# Side-chain swaps in a minibinder against a Thermoproteaceae DUF1122 protein

A tyrosine on a target loop, met by two binder helices at once, marks this site on the DUF1122 domain-containing protein from Thermoproteaceae. Nearby strands carry a mixture of aromatic and charged side chains.

Target sequence: MFIDIEAFAPLKAVVKRGRFKEEYNVELFLEGERLCHVKIFTGRPPYYTPWAEVFNINPVFIGTEWEEKIYCALHRLMSPGDILYVEYVDDRETFIALQKGEAPEATRLGALLRKCGFKIVKNWYHPEGGLEGGMKLQAVKV

Starting minibinder, 66 residues: MSEAQKEFVRKARKVLAEYAAFLTKEEIKFALRMIEGAAIAGKGLKEALKEFEEQVREVAEDNKRR

Structure prediction before any mutation:
Amino acid sequence: MFIDIEAFAPLKAVVKRGRFKEEYNVELFLEGERLCHVKIFTGRPPYYTPWAEVFNINPVFIGTEWEEKIYCALHRLMSPGDILYVEYVDDRETFIALQKGEAPEATRLGALLRKCGFKIVKNWYHPEGGLEGGMKLQAVKV
Amino acid sequence: MSEAQKEFVRKARKVLAEYAAFLTKEEIKFALRMIEGAAIAGKGLKEALKEFEEQVREVAEDNKRR
């Protein structure tokens, strides 16, 4: 994975290095308003698979074209096999659907990620924030 | 998982445990994802383990100095 901030245009991306090699923290803004934080591990082929995690999504933007733009931009930056994690703690529709036992790929978020070209792999449900953290869907670029 | 992949995960988690006292929870979570990603890739596991240890040690040593 290679970080090209133009993939997120017209969203503004502010990029900072993380503590680990190939770790980056990206804050995304629409006209000065924060949308989300994306943590990116660009990987170290052939040994380490790249991944990205989207969290702290501003609820105002959930369900908007801007949410879709984020996921589809990440898909363009990724290679087949790269992993995407998306936090759904503030996505009430997706949360309720999963609590009812709906398949992750059939939820609002799952369907949106599939629209951007991802395959849903797993639902991480740990509301107390355990080792794998929070409430996230795991997807993979196919 | 293959036996080699299982052995890699065991060894990498042992390395992480040795340094855990000098790492934040966020750093530990990140390291665990590196282990998972390397195990899934399943290529060059000996080299992956060496690089994992080097990175974890570097972060832990940097934390000790600050």
């Amino acid at each position: 994975m290679f970080i090209d901030i133009e993939a997120f245009a017209p969203l503004k991306a502010v990029v900072k290095r993380g503590r680990f090699k190939e770790e980056y923290n990206v804050e995304l803004f629409l006209e000065g308003e924060r949308l989300c934080h994306v943590k990116i591990f660009t990987g170290r082929p052939p040994y380490y698979t790249p991944w990205a995690e989207v969290f702290n999504i501003n609820p105002v933007f959930i369900g908007t074209e801007w949410e879709e733009k984020i996921y589809c931009a990440l898909h363009r930056l990724m290679s087949p096999g790269d992993i995407l994690y998306v936090e759904y703690v503030d996505d009430r529709e997706t949360f309720i659907a999963l609590q009812k036992g709906e398949a992750p790929e059939a939820t609002r978020l799952g369907a949106l990620l599939r629209k951007c070209g991802f395959k849903i792999v797993k639902n991480w449900y740990h509301p107390e924030g355990g080792l794998e953290g929070g409430m996230k869907l795991q997807a993979v670029k196919v | 998982m293959s036996e080699a992949q299982k052995e890699f995960v065991r060894k990498a988690r042992k390395v992480l445990a040795e340094y855990a006292a000098f790492l934040t929870k966020e750093e530990i979570k990140f390291a665990l994802r590196m282990i998972e990603g390397a195990a899934i890739a399943g290529k060059g596991l000996k080299e992956a383990l060496k690089e994992f240890e080097e990175q974890v040690r570097e972060v832990a040593e940097d934390n000790k100095r600050r």

All structures are predicted, and changes in binding are judged by computation rather than by experiment.

The tyrosine is target Y48. Binder helix 2 lies across the target's strands, while helix 3 runs from Y48 to the target loop bearing R19 and F20. Each step alters the working design, meaning the best one so far.

## 1. R33H and K43T

Binder R33, in helix 2, rests on target W51 and Y85 and pairs with E53, but sits near the positive K136. Binder loop residue K43 grazes target P46 and Y47. With both swaps, computed binding goes up, and they are kept.

H33 retains the aromatic contacts and hydrogen-bonds to target E53 and K136, while T43 settles against P46. Relief of charge repulsion may contribute, though neither swap is tested alone.

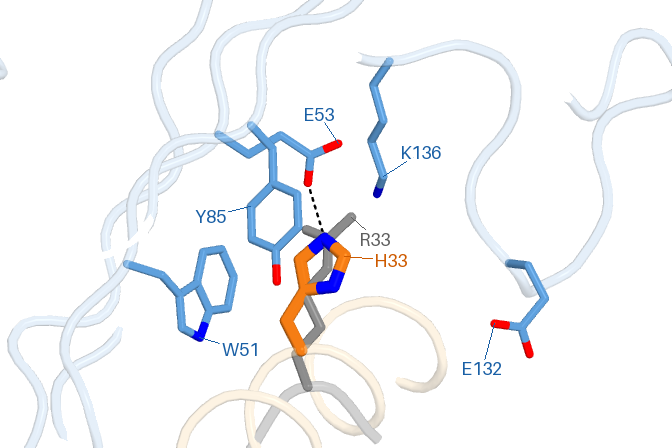
R33H beside target W51, E53, Y85 and K136, with the old side chain gray, the new one orange and target residues blue. Here and below, any dashes link polar atoms that lie close in one sampled model; the discussion ignores those that don't recur across predictions.

## 2. F30L and E36K

In helix 2, F30 nestles among target F20, E23, K39, F41 and W51, and E36 hydrogen-bonds to target Y85 and Q138. The variant underperforms by a wide margin in silico.

L30 does not reach target F41, and K36 gives up the hydrogen bonds, only brushing target W124 and E132. Either loss could matter.

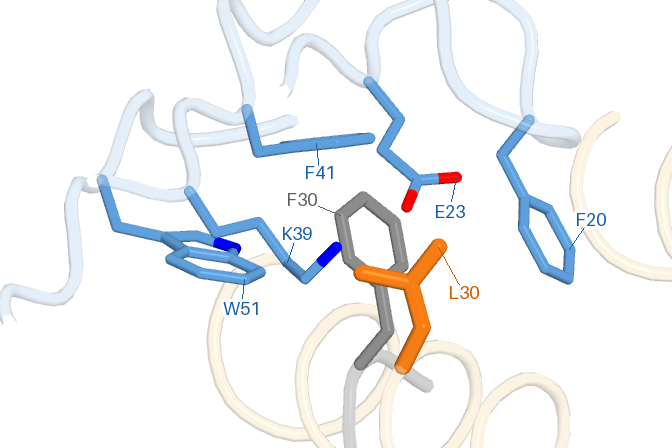
F30L among target F20, E23, K39, F41 and W51.

## 3. E51D

Binder E51, in helix 3, forms a salt bridge with target R44 and touches Y48, but lies near the negative E22. Computed binding goes up, so D51 joins the working design.

Aspartate keeps the bridge and adds a hydrogen bond to target Y48. The shorter side chain probably places its charge better, away from target E22.

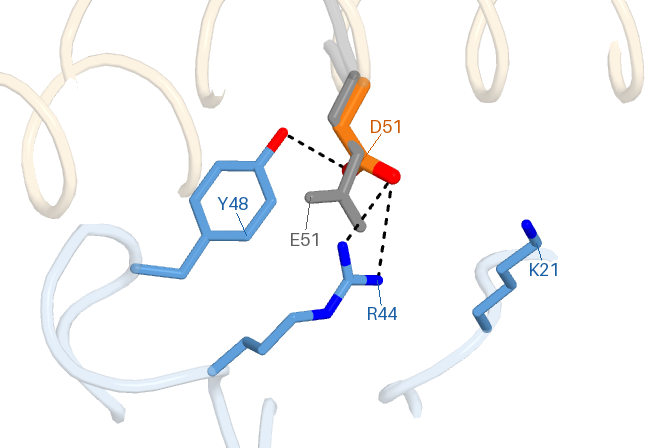
E51D with target K21, R44 and Y48.

## 4. G44F and A48I

Binder loop residue G44 skims target Y47. In helix 3, A48 leans on that ring and hydrogen-bonds through its backbone to target Y48. This pair underperforms in silico.

F44 meets target P46 and Y47, and I48 meets both tyrosines, but the backbone bond is gone. Added bulk may prevent a close approach to the loop.

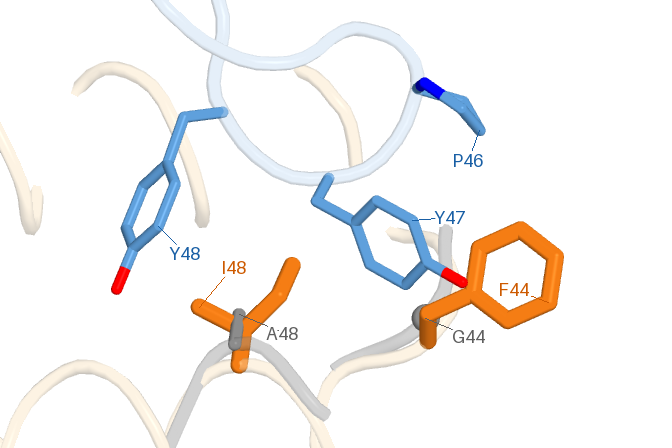
G44F and A48I against target P46, Y47 and Y48.

## 5. Q55M

Binder Q55, in helix 3, contacts target F20 and K21 and hydrogen-bonds to E22 and the K21 backbone. With methionine, computed binding goes down.

M55 lies against target R44 and Y48 instead. This packing apparently cannot replace the amide's hydrogen bonds.

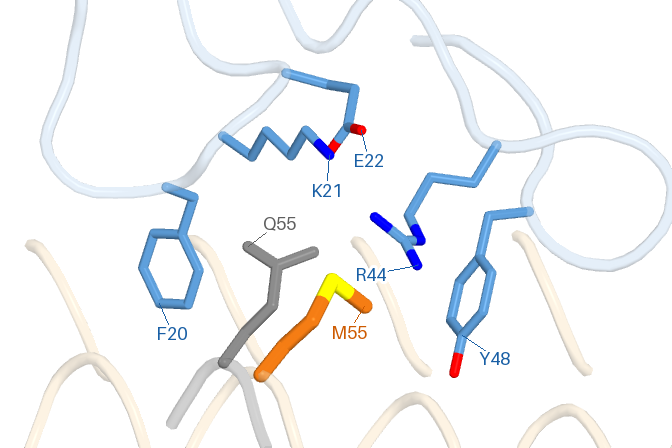
Q55M with target F20, K21, E22, R44 and Y48.

## 6. A38Y

The methyl group of binder A38, in helix 2, sits against target Y48. Computed binding goes down sharply after the swap.

Y38 touches target Y47 and Y48, but binder A48 loses its contact with the first and its backbone bond to the second. The large ring likely disturbs a snug fit.

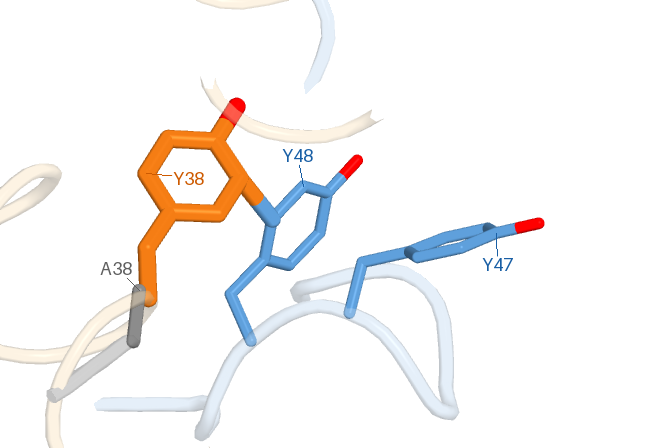
A38Y beside target Y47 and Y48.

## 7. F52R and R66E

The backbone of binder F52, in helix 3, hydrogen-bonds to target Y48, and the terminal R66 lies near the like-charged target R19. In silico, the variant underperforms badly.

The binder cannot be placed reliably, so its new contacts are unknown. Arginine may disrupt packing between the binder's helices, but that is conjecture.

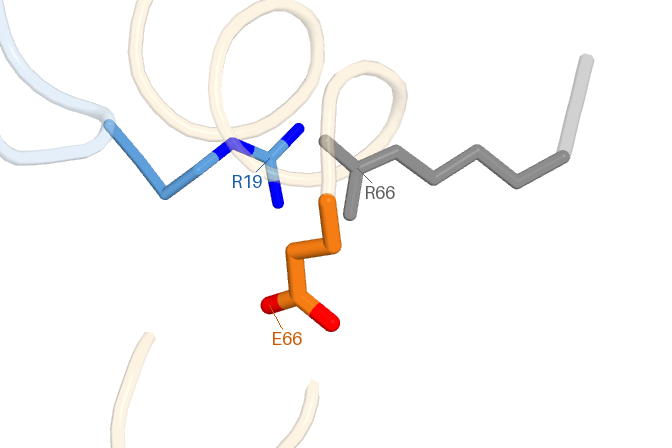
R66E near target R19, with the variant overlaid on the earlier design's pose.

## 8. D51N and N63L

Binder D51 engages target R44 and Y48, while N63, further along helix 3, hydrogen-bonds to target R19. Computed binding goes down.

N51 holds target R44 by a hydrogen bond in place of the salt bridge and no longer bonds to Y48. L63 hardly reaches target R19. Both swaps plausibly weaken polar anchoring.

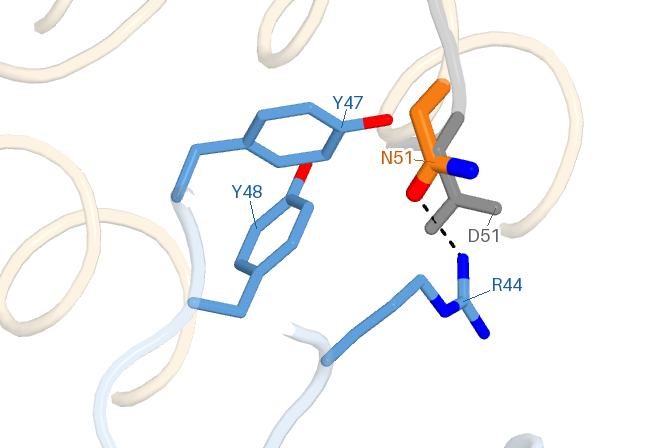
D51N with target R44, Y47 and Y48.

## 9. G44N and V59K

Binder G44 has only glancing contact with target Y47, whereas V59, in helix 3, rests on target R19 and F20. The result underperforms heavily in silico.

N44 lies against target Y47. K59 still touches target F20 and bonds to the R19 backbone, but brings positive charge near that arginine. Repulsion may contribute, as may binder M34 losing contact with target F20.

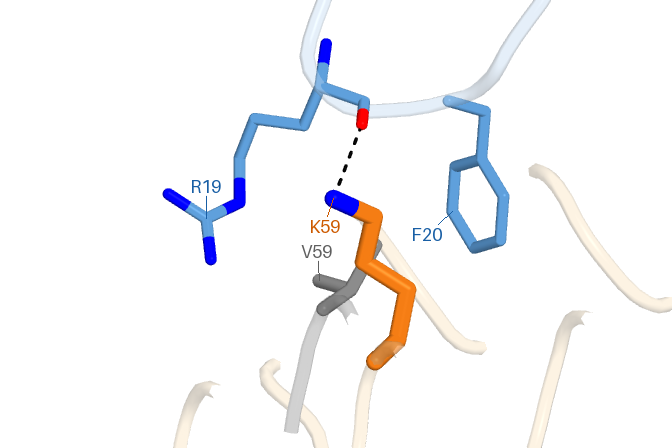
V59K beside target R19 and F20.

## 10. F30M and A38F

Binder F30 occupies the patch around target F20, F41 and W51, and A38 abuts target Y48. Together the swaps send computed binding down.

M30 misses target F41, and F38 finds no partner beyond Y48. Binder K29 also loses a salt bridge to target E53. Crowding at position 38 would fit step 6, but the two effects cannot be separated.

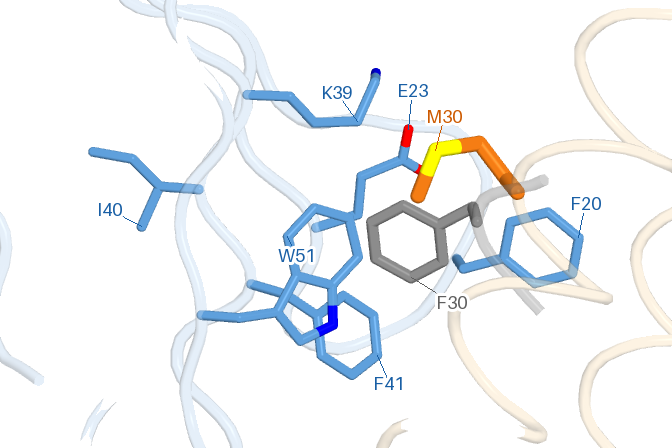
F30M among target F20, E23, K39, F41 and W51.

## 11. F30I and E36Y

Binder F30 again starts in its aromatic patch, with E36 bonded to target Y85 and Q138. This combination outperforms the working design in silico, and both swaps carry forward.

I30 touches target F20, K39 and W51, while Y36 lies on I83 and bonds to Q138. Binder G37 gains a backbone-to-backbone hydrogen bond with target T49, and binder E26 a salt bridge with target K39. Helix 2 seems to seat better, even without contact between position 30 and target F41.

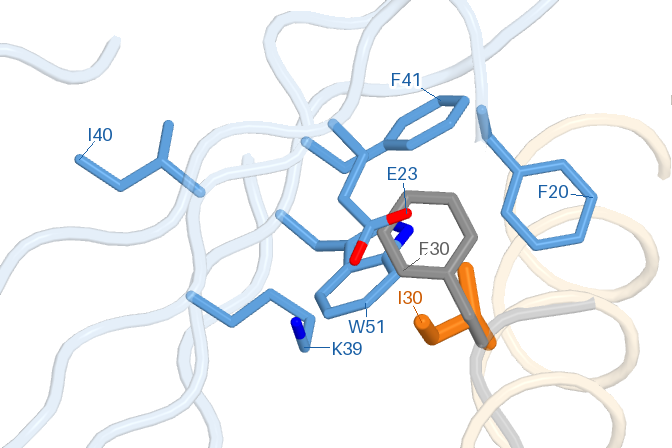
F30I with target F20, E23, K39, F41 and W51.

## 12. V56T and V59K

In helix 3, V56 just brushes target F20, and V59 covers target R19 and F20. Computed binding goes down steeply.

T56 has no lasting target contact, and K59 keeps the valine's partners, so these contacts explain little. Both variants containing K59 fare poorly, which casts suspicion on lysine without isolating it.

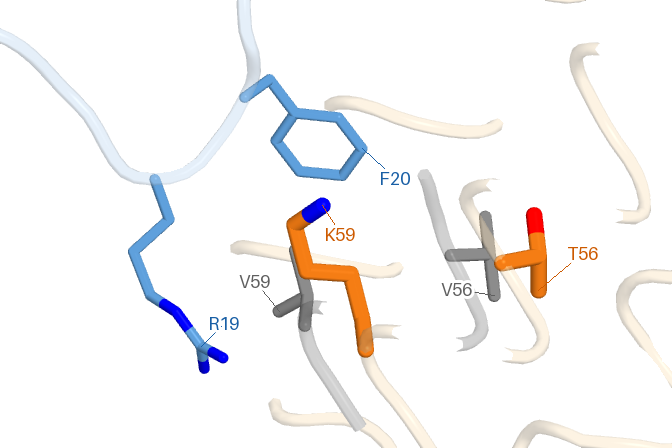
V56T and V59K near target R19 and F20.

## 13. I30F

Binder I30 contacts target F20, K39 and W51. Restoring phenylalanine, now alongside Y36, makes the design underperform greatly in silico.

F30 regains target E23 and F41, yet binder Y36 leaves target I83 and binder G37 loses its backbone-to-backbone bond with target T49. In this setting, the larger ring may shift helix 2 at its neighbours' expense.

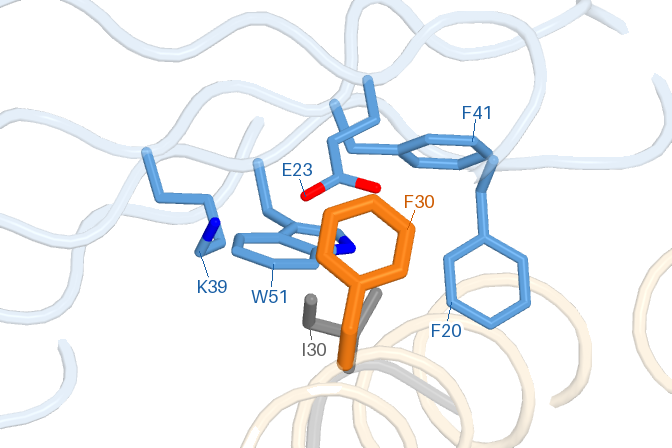
I30F amid target F20, E23, K39, F41 and W51.

## 14. L32I and D62E

Binder L32, in helix 2, lies against target L131 and E132, and D62, in helix 3, pairs with target R19. Computed binding goes down.

E62 preserves the salt bridge, while I32 keeps only target L131, and binder I40 parts from target T49. Side-chain shape and length seem to matter even when the chemistry is conserved.

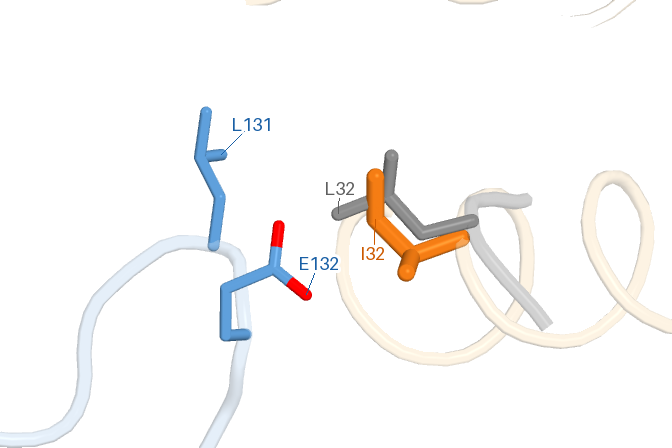
L32I beside target L131 and E132.

## 15. E47V and A48L

Binder E47, in helix 3, rests on target Y47, and the backbone of A48 bonds to target Y48. The pair underperforms severely in silico.

V47 makes no stable target contact. L48 touches both target tyrosines but lacks the backbone bond, as in step 4, again suggesting too little room for bulk.

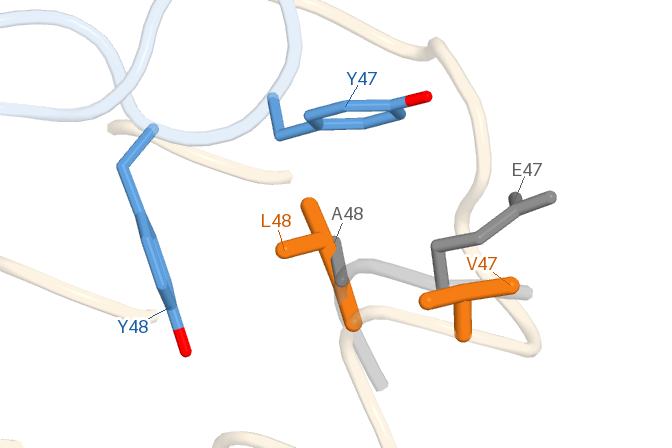
E47V and A48L with target Y47 and Y48.

## 16. K29H, I30F and G37S

In helix 2, K29 pairs with target E53 and touches E132 and G133. Binder I30 meets target F20, K39 and W51, and the backbone of G37 bonds to target T49. Computed binding goes up, and all three swaps are kept.

H29 hydrogen-bonds to target E53, and F30 recovers target E23 and F41. S37 preserves the backbone bonds, adds a hydrogen bond to the target T49 backbone and touches F41. Binder Y36 moves to target W124 and E132. Since I30F alone is strongly unfavorable, one or both companions evidently compensate, perhaps through serine securing the helix to the loop.

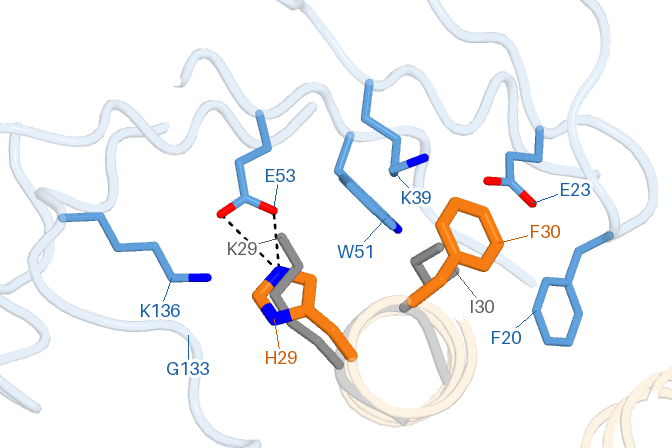
K29H and I30F with target F20, K39, W51, E53 and G133.

## What the target favors

Step 16 gives the best design, which far outperforms the start in silico and has a confidently predicted interface. It carries K29H, R33H, E36Y, G37S, K43T and E51D, with position 30 back at phenylalanine.

Final sequence: MSEAQKEFVRKARKVLAEYAAFLTKEEIHFALHMIYSAAIAGTGLKEALKDFEEQVREVAEDNKRR

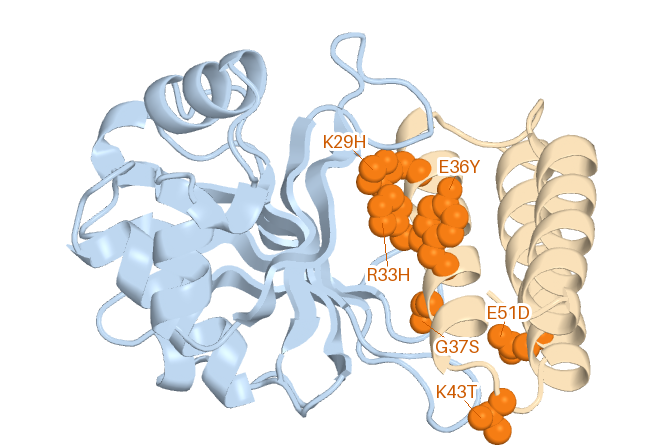
The final complex, with the target pale blue, the binder pale orange and side chains that differ from the start as orange spheres.

On binder helix 2, the predictions favor side chains that combine packing with hydrogen bonding: H33 by target W51, Y85 and K136, Y36 by target W124 and E132, and S37 by target F41 and T49. Each arrives with other swaps, so its own share is uncertain. Position 30 suits a hydrophobic residue matched to its neighbours: with Y36, isoleucine is preferred beside K29 and G37, while phenylalanine works beside H29 and S37.

Around target Y48, the predictions favor small residues at binder positions 38 and 48, retention of F52, and an aspartate at 51 that also pairs with target R44. Along the target's R19 to K21 loop, they favor the binder's hydrogen-bonding Q55, nonpolar V59 and polar D62 and N63. They argue against bulk beside target Y48, added positive charge near target R19, and trading the hydrogen bonds to these loops for extra hydrophobic contact.